The surface covered by this nanobody lay across helices, strands and loops of an N-acetyltransferase domain-containing protein from Pedobacter, and mixed aromatic and aliphatic side chains with charged ones. All structures and binding outcomes here came from prediction, and none was measured.

Target sequence: MKIIQSSTINPVQKKAIHDLWNQEYPAKLKHGELNDLDDYLSGLADVEYHLLTSPSEEVVGWALRFTRNNQPWFAVVIDSNLHGQGHGRRLLDEMKKHTAELNGWVIDHNKDLKENGEYYRSPLGFYLKNEFIILPETRLELEKMSAVAIRWVNKK

Starting nanobody, the first parent sequence: QVQLVESGGGSVQAGGSLRLSCAASGSIYNINIMAWFRQAPGKGREGVAVIDNNKRYGDAVKGRFTISQDNAKNTLYLQMNSLKPEDTAMYYCAAGYATAMLKYYFDPSNYQYWGQGTQVTVSS

Predicted complex (target, then binder):
């Protein structure tokens, strides 16, 4: 598995990001159309893509690092068939090389269903093992989403 | 928690202008998307303008309204020019957390915090 870093993506890569998004996040949060992903991406500043590719060059995971309100943010999605193989840590380590801080949102419960009928498992434990802390007073609370903010800070 | 307080509403004749303000206070460190919505009597909330890294406008107000913010004062603005009677509505400031998992900026269900609203009335 290789990790490709780029500030841009081609149409094949964009389609793969869109498909993994809808496959791996809770079904109630899916993007219905590729244009919805374009709308989201157009709102991001300083975007860097980290694409996890198979030996056949298929995109099987992705990470975004970007700036929002002068703060560095990120998101990571990996094909669930590849979980538990260290690929998530590799994507985090690549992003950490380029910033002193990473902020993200984590769904911290296991109650939502994915498109395939399986439960979305909270990745909170994975981030804690990778030196992120929880910001317990910073919560996203919406009808369709309940999540907590997490942060990693480079200690040198 | 986050508090949002709108001001600047009022009555104006068609063709006139108003500027709305929204002061944000409280735990605002991670707020990264703000918006104006409006609601006319008997209708649902309609997205007017949204600001994050970009500015986005509803079709009914493009070219007439301008969203802006002053991060030093934690204040959101809506400049409304060439006002029409159909712009008459309660205008709400909204704030939230844009995430990788939310996709539509004019969906009011994506905003966690809301002001009480300020009335805009445009007479013909």
């Amino acid at each position: 598995m290789k990790i490709i870093q780029s500030s841009t993506i081609n149409p094949v890569q964009k389609k793969a990001i869109h498909d993994l998004w809808n496959q791996e996040y809770p079904a109630k949060l899916k993007h219905g159309e590729l244009n919805d992903l374009d709308d989201y991406l157009s709102g991001l500043a300083d975007v860097e893509y980290h694409l996890l590719t198979s030996p056949s060059e298929e995109v099987v995971g992705w990470a975004l690092r970007f700036t929002r309100n002068n703060q560095p943010w990120f998101a990571v999605v990996i094909d669930s068939n590849l979980h538990g193989q260290g690929h998530g840590r590799r994507l985090l380590d690549e992003m950490k090389k380029h910033t002193a801080e990473l902020n993200g949102w984590v769904i911290d419960h296991n109650k939502d269903l994915k498109e395939n009928g399986e439960y979305y498992r909270s990745p909170l434990g994975f981030y804690l093992k990778n030196e992120f802390i929880i910001l317990p007073e910073t919560r996203l609370e919406l009808e369709k989403m309940s999540a907590v903010a997490i942060r990693w800070v480079n200690k040198k | 928690q986050v508090q949002l307080v709108e001001s600047g509403g009022g009555s104006v004749q068609a063709g006139g202008s108003l500027r709305l303000s929204c002061a944000a206070s409280g735990s605002i460190y991670n707020i990264n998307i703000m918006a104006w919505f409006r609601q006319a009597p008997g209708k649902g909330r309609e997205g007017v303008a949204v600001i994050d890294n970009n500015k986005r406008y509803g079709d009914a107000v493009k070219g007439r309204f301008t969203i802006s913010q002053d991060n030093a004062k934690n204040t959101l603005y809506l400049q409304m020019n060439s006002l029409k009677p159909e712009d008459t509505a309660m205008y709400y400031c909204a704030a939230g957390y844009a995430t990788a998992m939310l996709k539509y900026y004019f969906d009011p269900s994506n905003y966690q915090y809301w002001g009480q609203g300020t009335q805009v009335t445009v007479s013909s």

Numbering ran sequentially along each chain. Target residues are marked as such, and all others belong to the nanobody.

The first step was p.Tyr29Leu in CDR1, where the tyrosine rested against target Gln71. Predicted binding was unchanged, and the parent sequence was kept. Leucine only brushed target Asn69, so the ring's contact seemed to have contributed little.

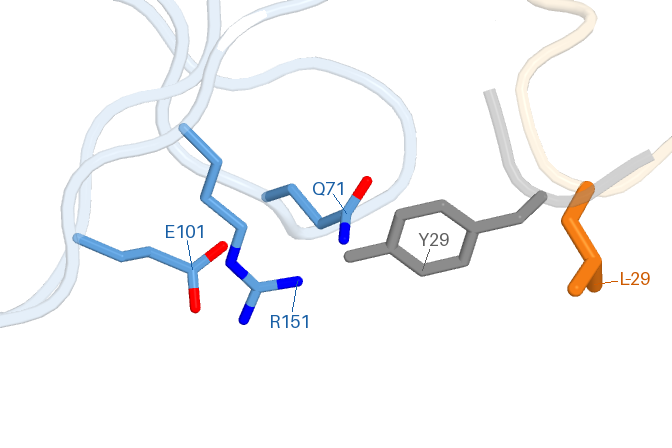
The p.Tyr29Leu site near target Gln71, Glu101 and Arg151, with the old side chain gray, the new one orange and target residues blue. Throughout, dashed lines are the polar contacts of just the one model drawn; the description keeps to bonds found in a majority of the models.

Next came p.Thr99Leu/p.Ala100Val in CDR3. Thr99 lay against target Trp105, while Ala100 touched target Trp21 and Tyr40 and hydrogen-bonded to the latter through its backbone. The pair ranked worse and was dropped. Leu99 met target Met145 instead, and Val100 kept only target Trp21. Extra bulk may have shifted the loop, though neither substitution could be blamed alone.

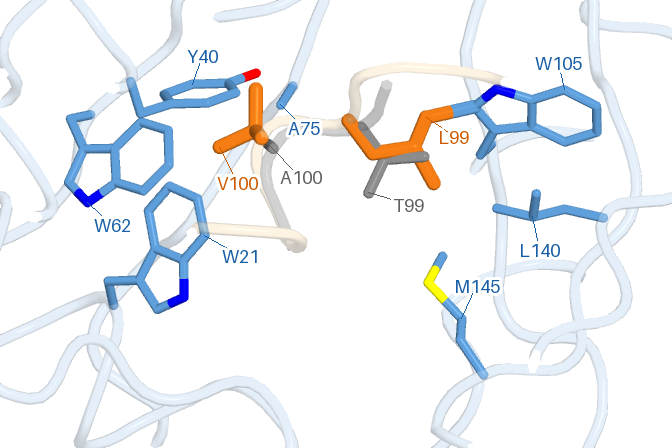
The p.Thr99Leu/p.Ala100Val sites with target Trp21, Tyr40, Trp105 and Met145.

The substitution p.Met101Lys altered a CDR3 residue nestled among target Tyr25, Leu29, Ile107 and Met145. Predicted affinity was far lower, and methionine stayed. No reliable binding arrangement emerged, probably because a charge is costly to bury among such hydrophobic neighbors.

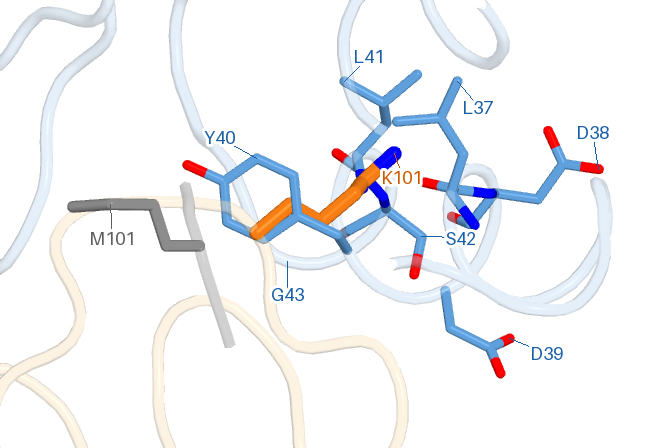
The p.Met101Lys variant overlaid on the parent's pose, with target Leu37 through Gly43.

With p.Ala98Thr, a CDR3 alanine that only grazed target Arg68 acquired a hydroxyl and a methyl group. The modelled interaction got stronger, and this became the parent sequence. Thr98 hydrogen-bonded to target Arg68 through both side chain and backbone, and the backbone of Tyr29 gained a bond to target Asn69. A small polar group apparently made use of an arginine already within reach.

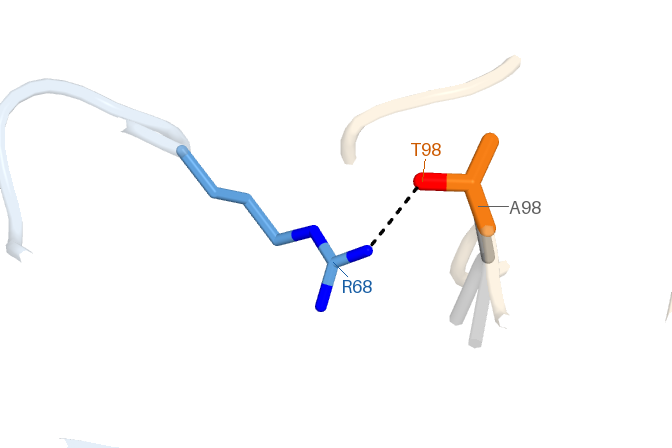
The p.Ala98Thr site beside target Arg68.

The following step, p.Thr99Trp, replaced the threonine lying on target Trp105. It ranked far worse and was discarded. The complex could not be modelled with confidence. Together with the earlier leucine variant, this suggested little room for a large side chain here.

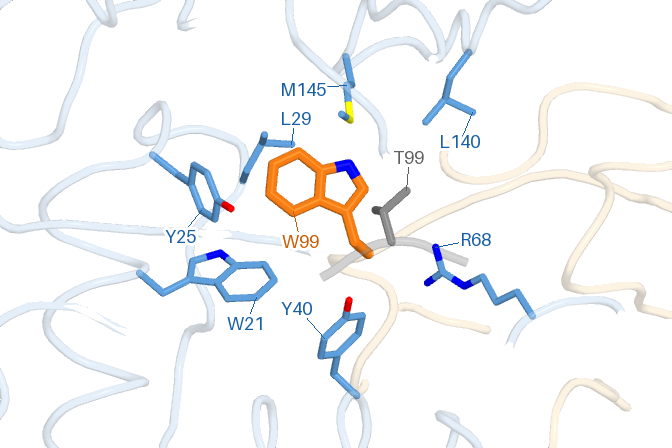
The p.Thr99Trp site with target Trp21, Tyr40, Arg68, Leu140 and Met145.

In p.Tyr111Ser, the CDR3 residue being replaced made only glancing contact with target Leu142. Predicted binding was reduced, so tyrosine was retained. Serine also skimmed that leucine, and Thr98 gained contact with target Tyr40, but Met101 lost target Leu29 and Asn110 lost its hydrogen bond to target Lys144. These distant changes hinted that the tyrosine supported the loop's shape.

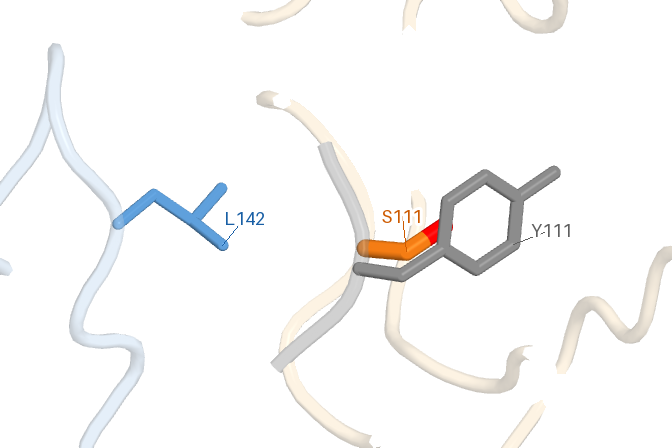
The p.Tyr111Ser site beside target Leu142.

The pair p.Tyr104Trp/p.Tyr111Phe changed CDR3 tyrosines with little direct role: Tyr104 had no consistent target partner, and Tyr111 just reached target Leu142. The modelled interaction got much weaker, leaving the parent sequence in place. No dependable complex was predicted. The old contacts did not explain this, although a disturbed loop conformation was possible.

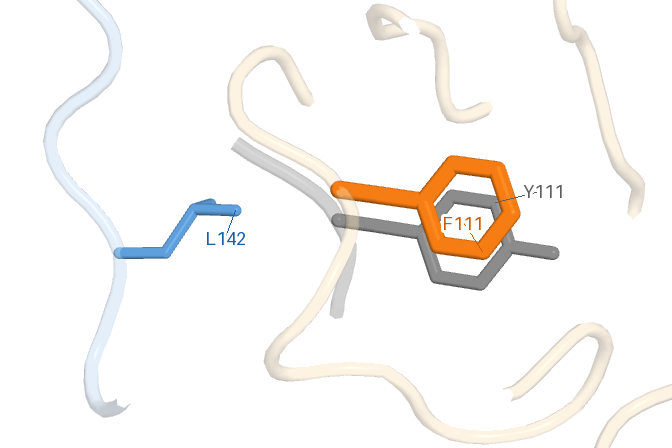
The p.Tyr111Phe substitution of this pair, with target Leu142.

Then p.Tyr97Asp exchanged the CDR3 ring lying across target Trp105 and Leu140 for a short acid. Predicted affinity was much lower, and the variant was set aside. Asp97 still touched both residues, hydrogen-bonded to the tryptophan and formed a salt bridge with target Arg68. However, Thr98 lost its backbone bond to that arginine, and Ala100 lost its hold on target Tyr40. The new polar contacts seemingly could not replace a broad ring that seated the loop.

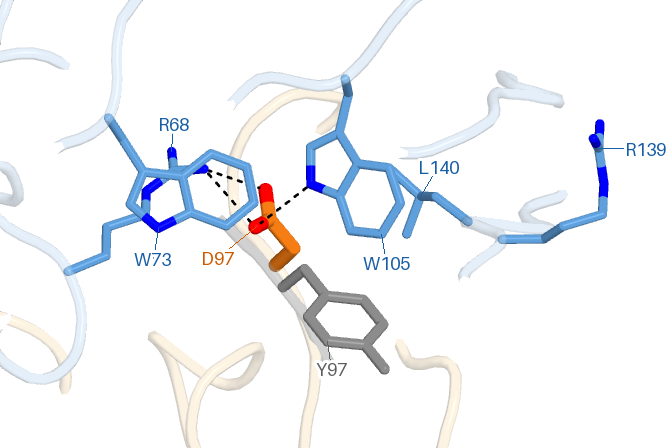
The p.Tyr97Asp site with target Arg68, Trp105 and Leu140.

At p.Asp107Ala, the original CDR3 side chain formed a salt bridge with target Lys144. The variant ranked worse and was not carried forward. Alanine found no lasting partner, and the bond from Asn110 to the same lysine disappeared too. The acid probably held the lysine in position for its neighbor.

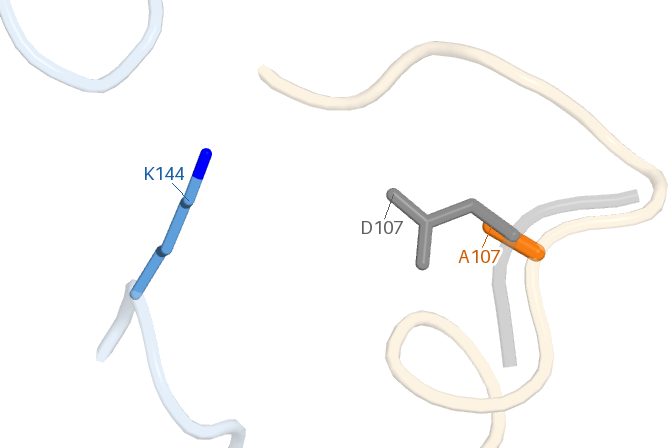
The p.Asp107Ala site with target Lys144.

The step p.Asp52Arg/p.Asn110Arg involved a CDR2 aspartate touching target Gly43 and the CDR3 asparagine bonded to target Lys144. Predicted binding was sharply reduced, and both substitutions were dropped. The nanobody had no convincing placement. Positive charges near target Arg68 and Lys144 could have been repelled, but their separate effects were unresolved.

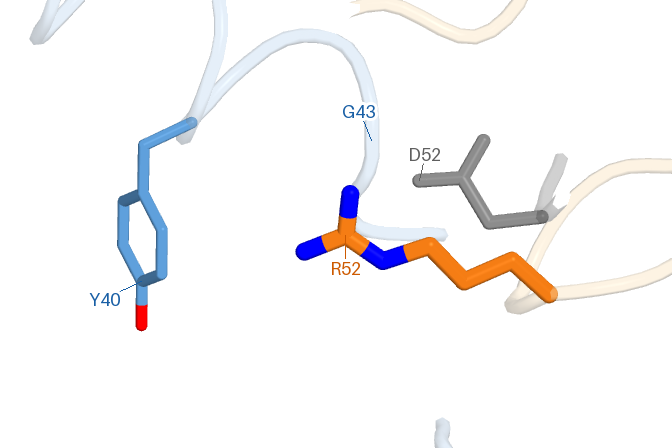
The p.Asp52Arg substitution of this pair, with target Tyr40 and Gly43.

In p.Arg56Met/p.Tyr104Leu, the CDR2 arginine had hydrogen-bonded to target Ser42 and the backbone of target Asp39, whereas Tyr104 had no regular contact. This combination ranked far worse, so the parent sequence stood. Its position on the target was uncertain. Methionine could not reproduce the arginine's bonds, but the loss of Tyr104 might also have mattered.

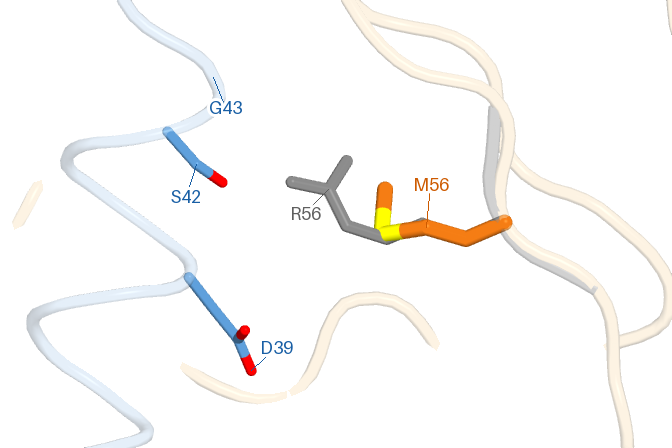
The p.Arg56Met substitution overlaid on the parent's pose, with target Asp39, Ser42 and Gly43.

Next was p.Asn32Asp/p.Lys103Pro. Asn32 in CDR1 leaned on target Arg68, and Lys103 in CDR3 touched target His31 and Asp36 while bonding to the backbone of target Lys30. Predicted affinity was higher, and the parent sequence took on both substitutions. Asp32 added a salt bridge to target Arg68, Pro103 sat against target His31 and Tyr40, and Ser109 gained a hydrogen bond to target Lys144. Charge pairing, a stiffer loop or both could have accounted for the gain.

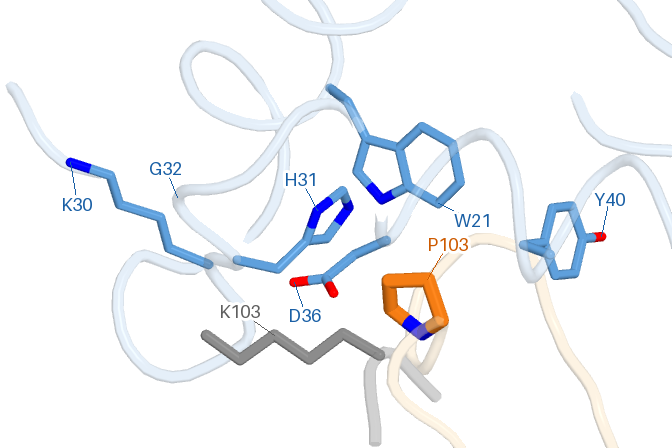
The p.Lys103Pro substitution of this pair, with target Trp21, Lys30, His31, Asp36 and Tyr40.

The pair p.Thr98Lys/p.Met101Tyr replaced the threonine bonded to target Arg68 and the methionine surrounded by target Tyr25, Leu29, Trp105, Ile107 and Met145. Predicted binding was about the same, and neither was adopted. Lys98 reached target Tyr40, Gly43 and Leu44, holding the arginine through its backbone. Tyr101 kept most of the hydrophobic contacts and hydrogen-bonded to target Tyr120 and the backbone of target Ile107. Asn53 and Gln112 lost bonds to the target backbone, so gains and losses may have cancelled. The pocket appeared able to accept an uncharged ring, at least in this pairing.

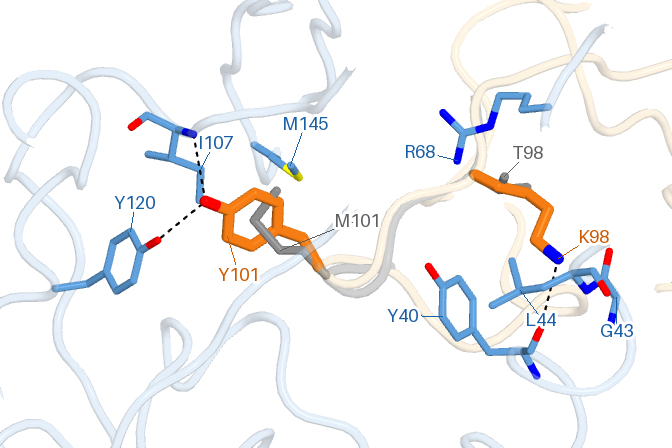
The p.Thr98Lys/p.Met101Tyr sites with target Tyr40, Arg68, Ile107, Tyr120 and Met145.

With p.Gln112Lys, the step altered a CDR3 glutamine that lay along target Leu140 and Glu141 and bonded to the backbone of target Arg139 and Glu141. The modelled interaction became far weaker, and glutamine was kept. Lysine retained only the bond to target Arg139. Despite some new contacts elsewhere, Leu102, Pro103 and Ser109 all lost interactions. An amide, able both to donate and to accept hydrogen bonds, probably suited this exposed strand better.

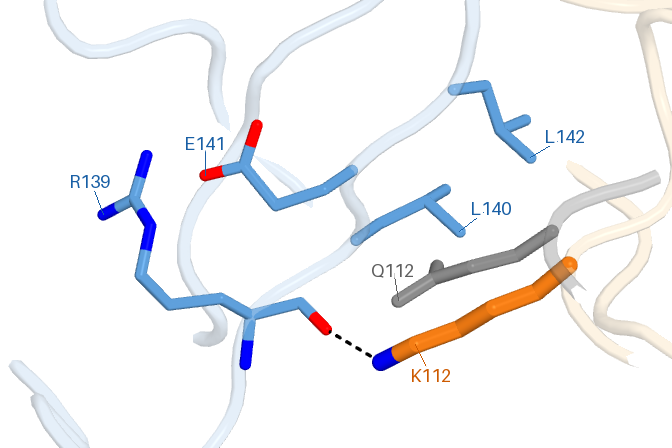
The p.Gln112Lys site along target Arg139, Leu140, Glu141 and Leu142.

The substitution p.Tyr111Phe, now made alone, removed the hydroxyl from the ring that skimmed target Leu142. It ranked worse and was left behind. Phenylalanine made the same faint contact, and Tyr105 gained one with target Asp39, which did not explain the decline. Given the serine result, both ring and hydroxyl may have served the nanobody's own structure.

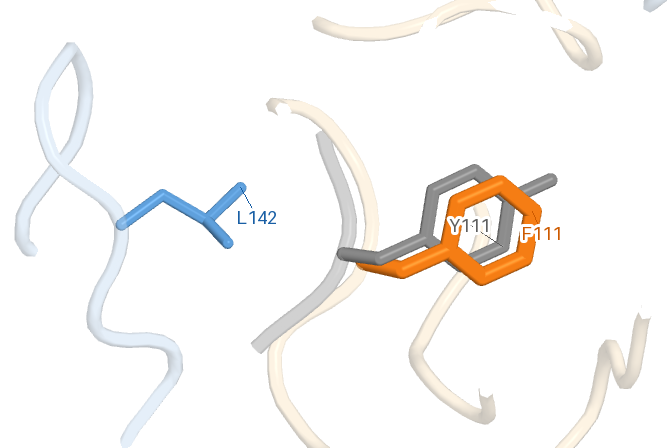
The p.Tyr111Phe site beside target Leu142.

In p.Ala100Trp, the outgoing alanine touched target Trp21 and Tyr40 and bonded to both through its backbone. Predicted affinity was lower, so alanine remained. Tryptophan extended to target Trp62, Leu64 and Ala75, but a backbone bond switched from target Trp21 to His31, and Pro103 came away from target Tyr40. Filling more space may have cost the loop its fit.

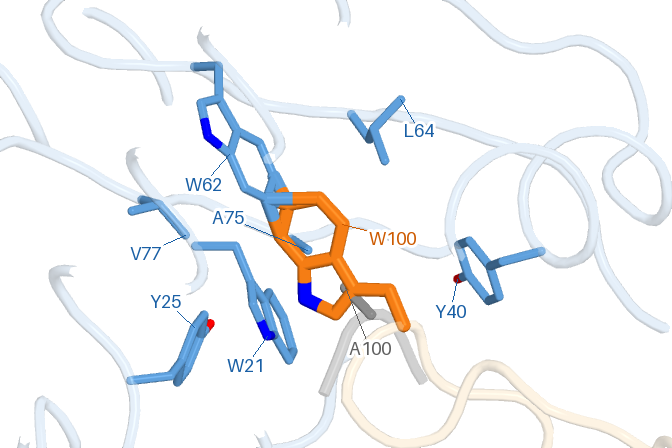
The p.Ala100Trp site with target Trp21, Tyr40, Trp62, Leu64 and Ala75.

Then p.Asp52Glu lengthened a CDR2 acid that, in this parent sequence, scarcely reached target Gly43 and Arg68. Predicted binding was improved, and the variant became the parent sequence. Glu52 formed a salt bridge with target Arg68, and Arg56 gained one with target Asp39, although Gln112 lost its bond to target Arg139. The extra methylene likely brought the charge within pairing distance.

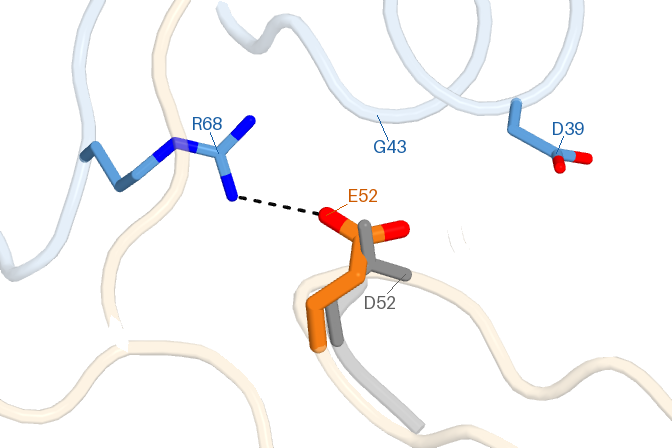
The p.Asp52Glu site with target Asp39, Gly43 and Arg68.

The step p.Ser109Val/p.Gln112Glu changed the CDR3 serine bonded to target Lys144 and the glutamine lying along target Leu140 and Glu141. The pair ranked much worse and was rejected. No trustworthy complex was obtained. Valine lacked the hydroxyl, and glutamate could not donate a hydrogen bond and sat near another acid, so either might have been responsible.

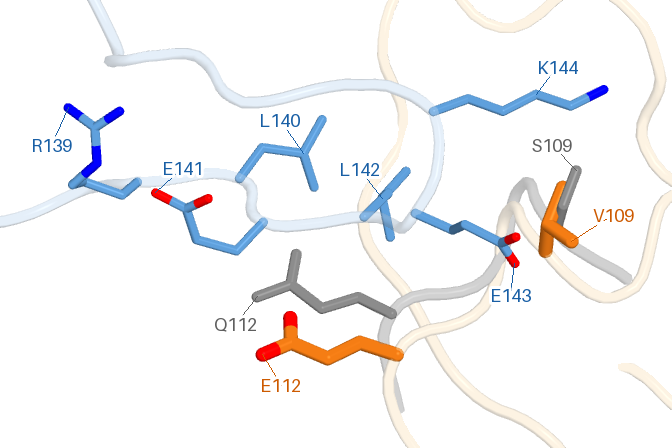
The p.Ser109Val/p.Gln112Glu sites with target Arg139 through Lys144.

The best design overall carried p.Asn32Asp/p.Asp52Glu/p.Ala98Thr/p.Lys103Pro. It ranked far better than the starting nanobody, and its interface was predicted with confidence.

Final sequence: QVQLVESGGGSVQAGGSLRLSCAASGSIYNIDIMAWFRQAPGKGREGVAVIENNKRYGDAVKGRFTISQDNAKNTLYLQMNSLKPEDTAMYYCAAGYTTAMLPYYFDPSNYQYWGQGTQVTVSS

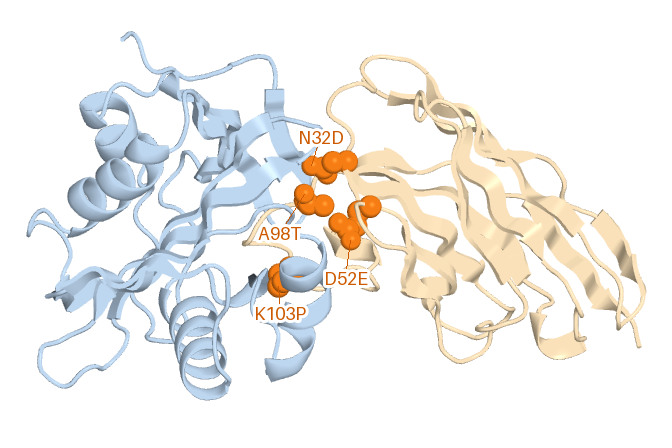
The whole final complex, with the target pale blue, the nanobody pale orange and side chains that differ from the start shown as orange spheres.

Taken together, the predictions favored a closely fitted CDR3 with polar anchors around it. They called for an aromatic residue at 97 over target Trp105 and Leu140, small residues at 99 and 100, and a sizeable uncharged side chain at 101 in the pocket around target Tyr25, Leu29, Ile107 and Met145. Leu102 and Pro103 extended this nonpolar contact in the final model.

Every adopted step added an interaction with target Arg68. The predictions favored threonine at 98 and glutamate at 52 there. Asp32 also touched it, though its salt bridge was absent from the final model and its benefit was never separated from that of Pro103. Target Lys144 was best met by an acid at 107, flanked by Ser109 and Asn110, and the strand at target Glu141 by a neutral amide at 112. Arg56 anchored CDR2 at target Asp39 and Ser42, but was never varied alone.

The predictions argued against bulk at 99 or 100, charge at 97, 101 or 112, and probably arginine facing the target's basic residues. They also favored keeping Tyr111, and possibly Tyr104, despite their slight direct contact, whereas position 29 tolerated leucine. A longer set of contacts did not by itself mean better predicted binding, particularly when the loop's existing bonds were disturbed.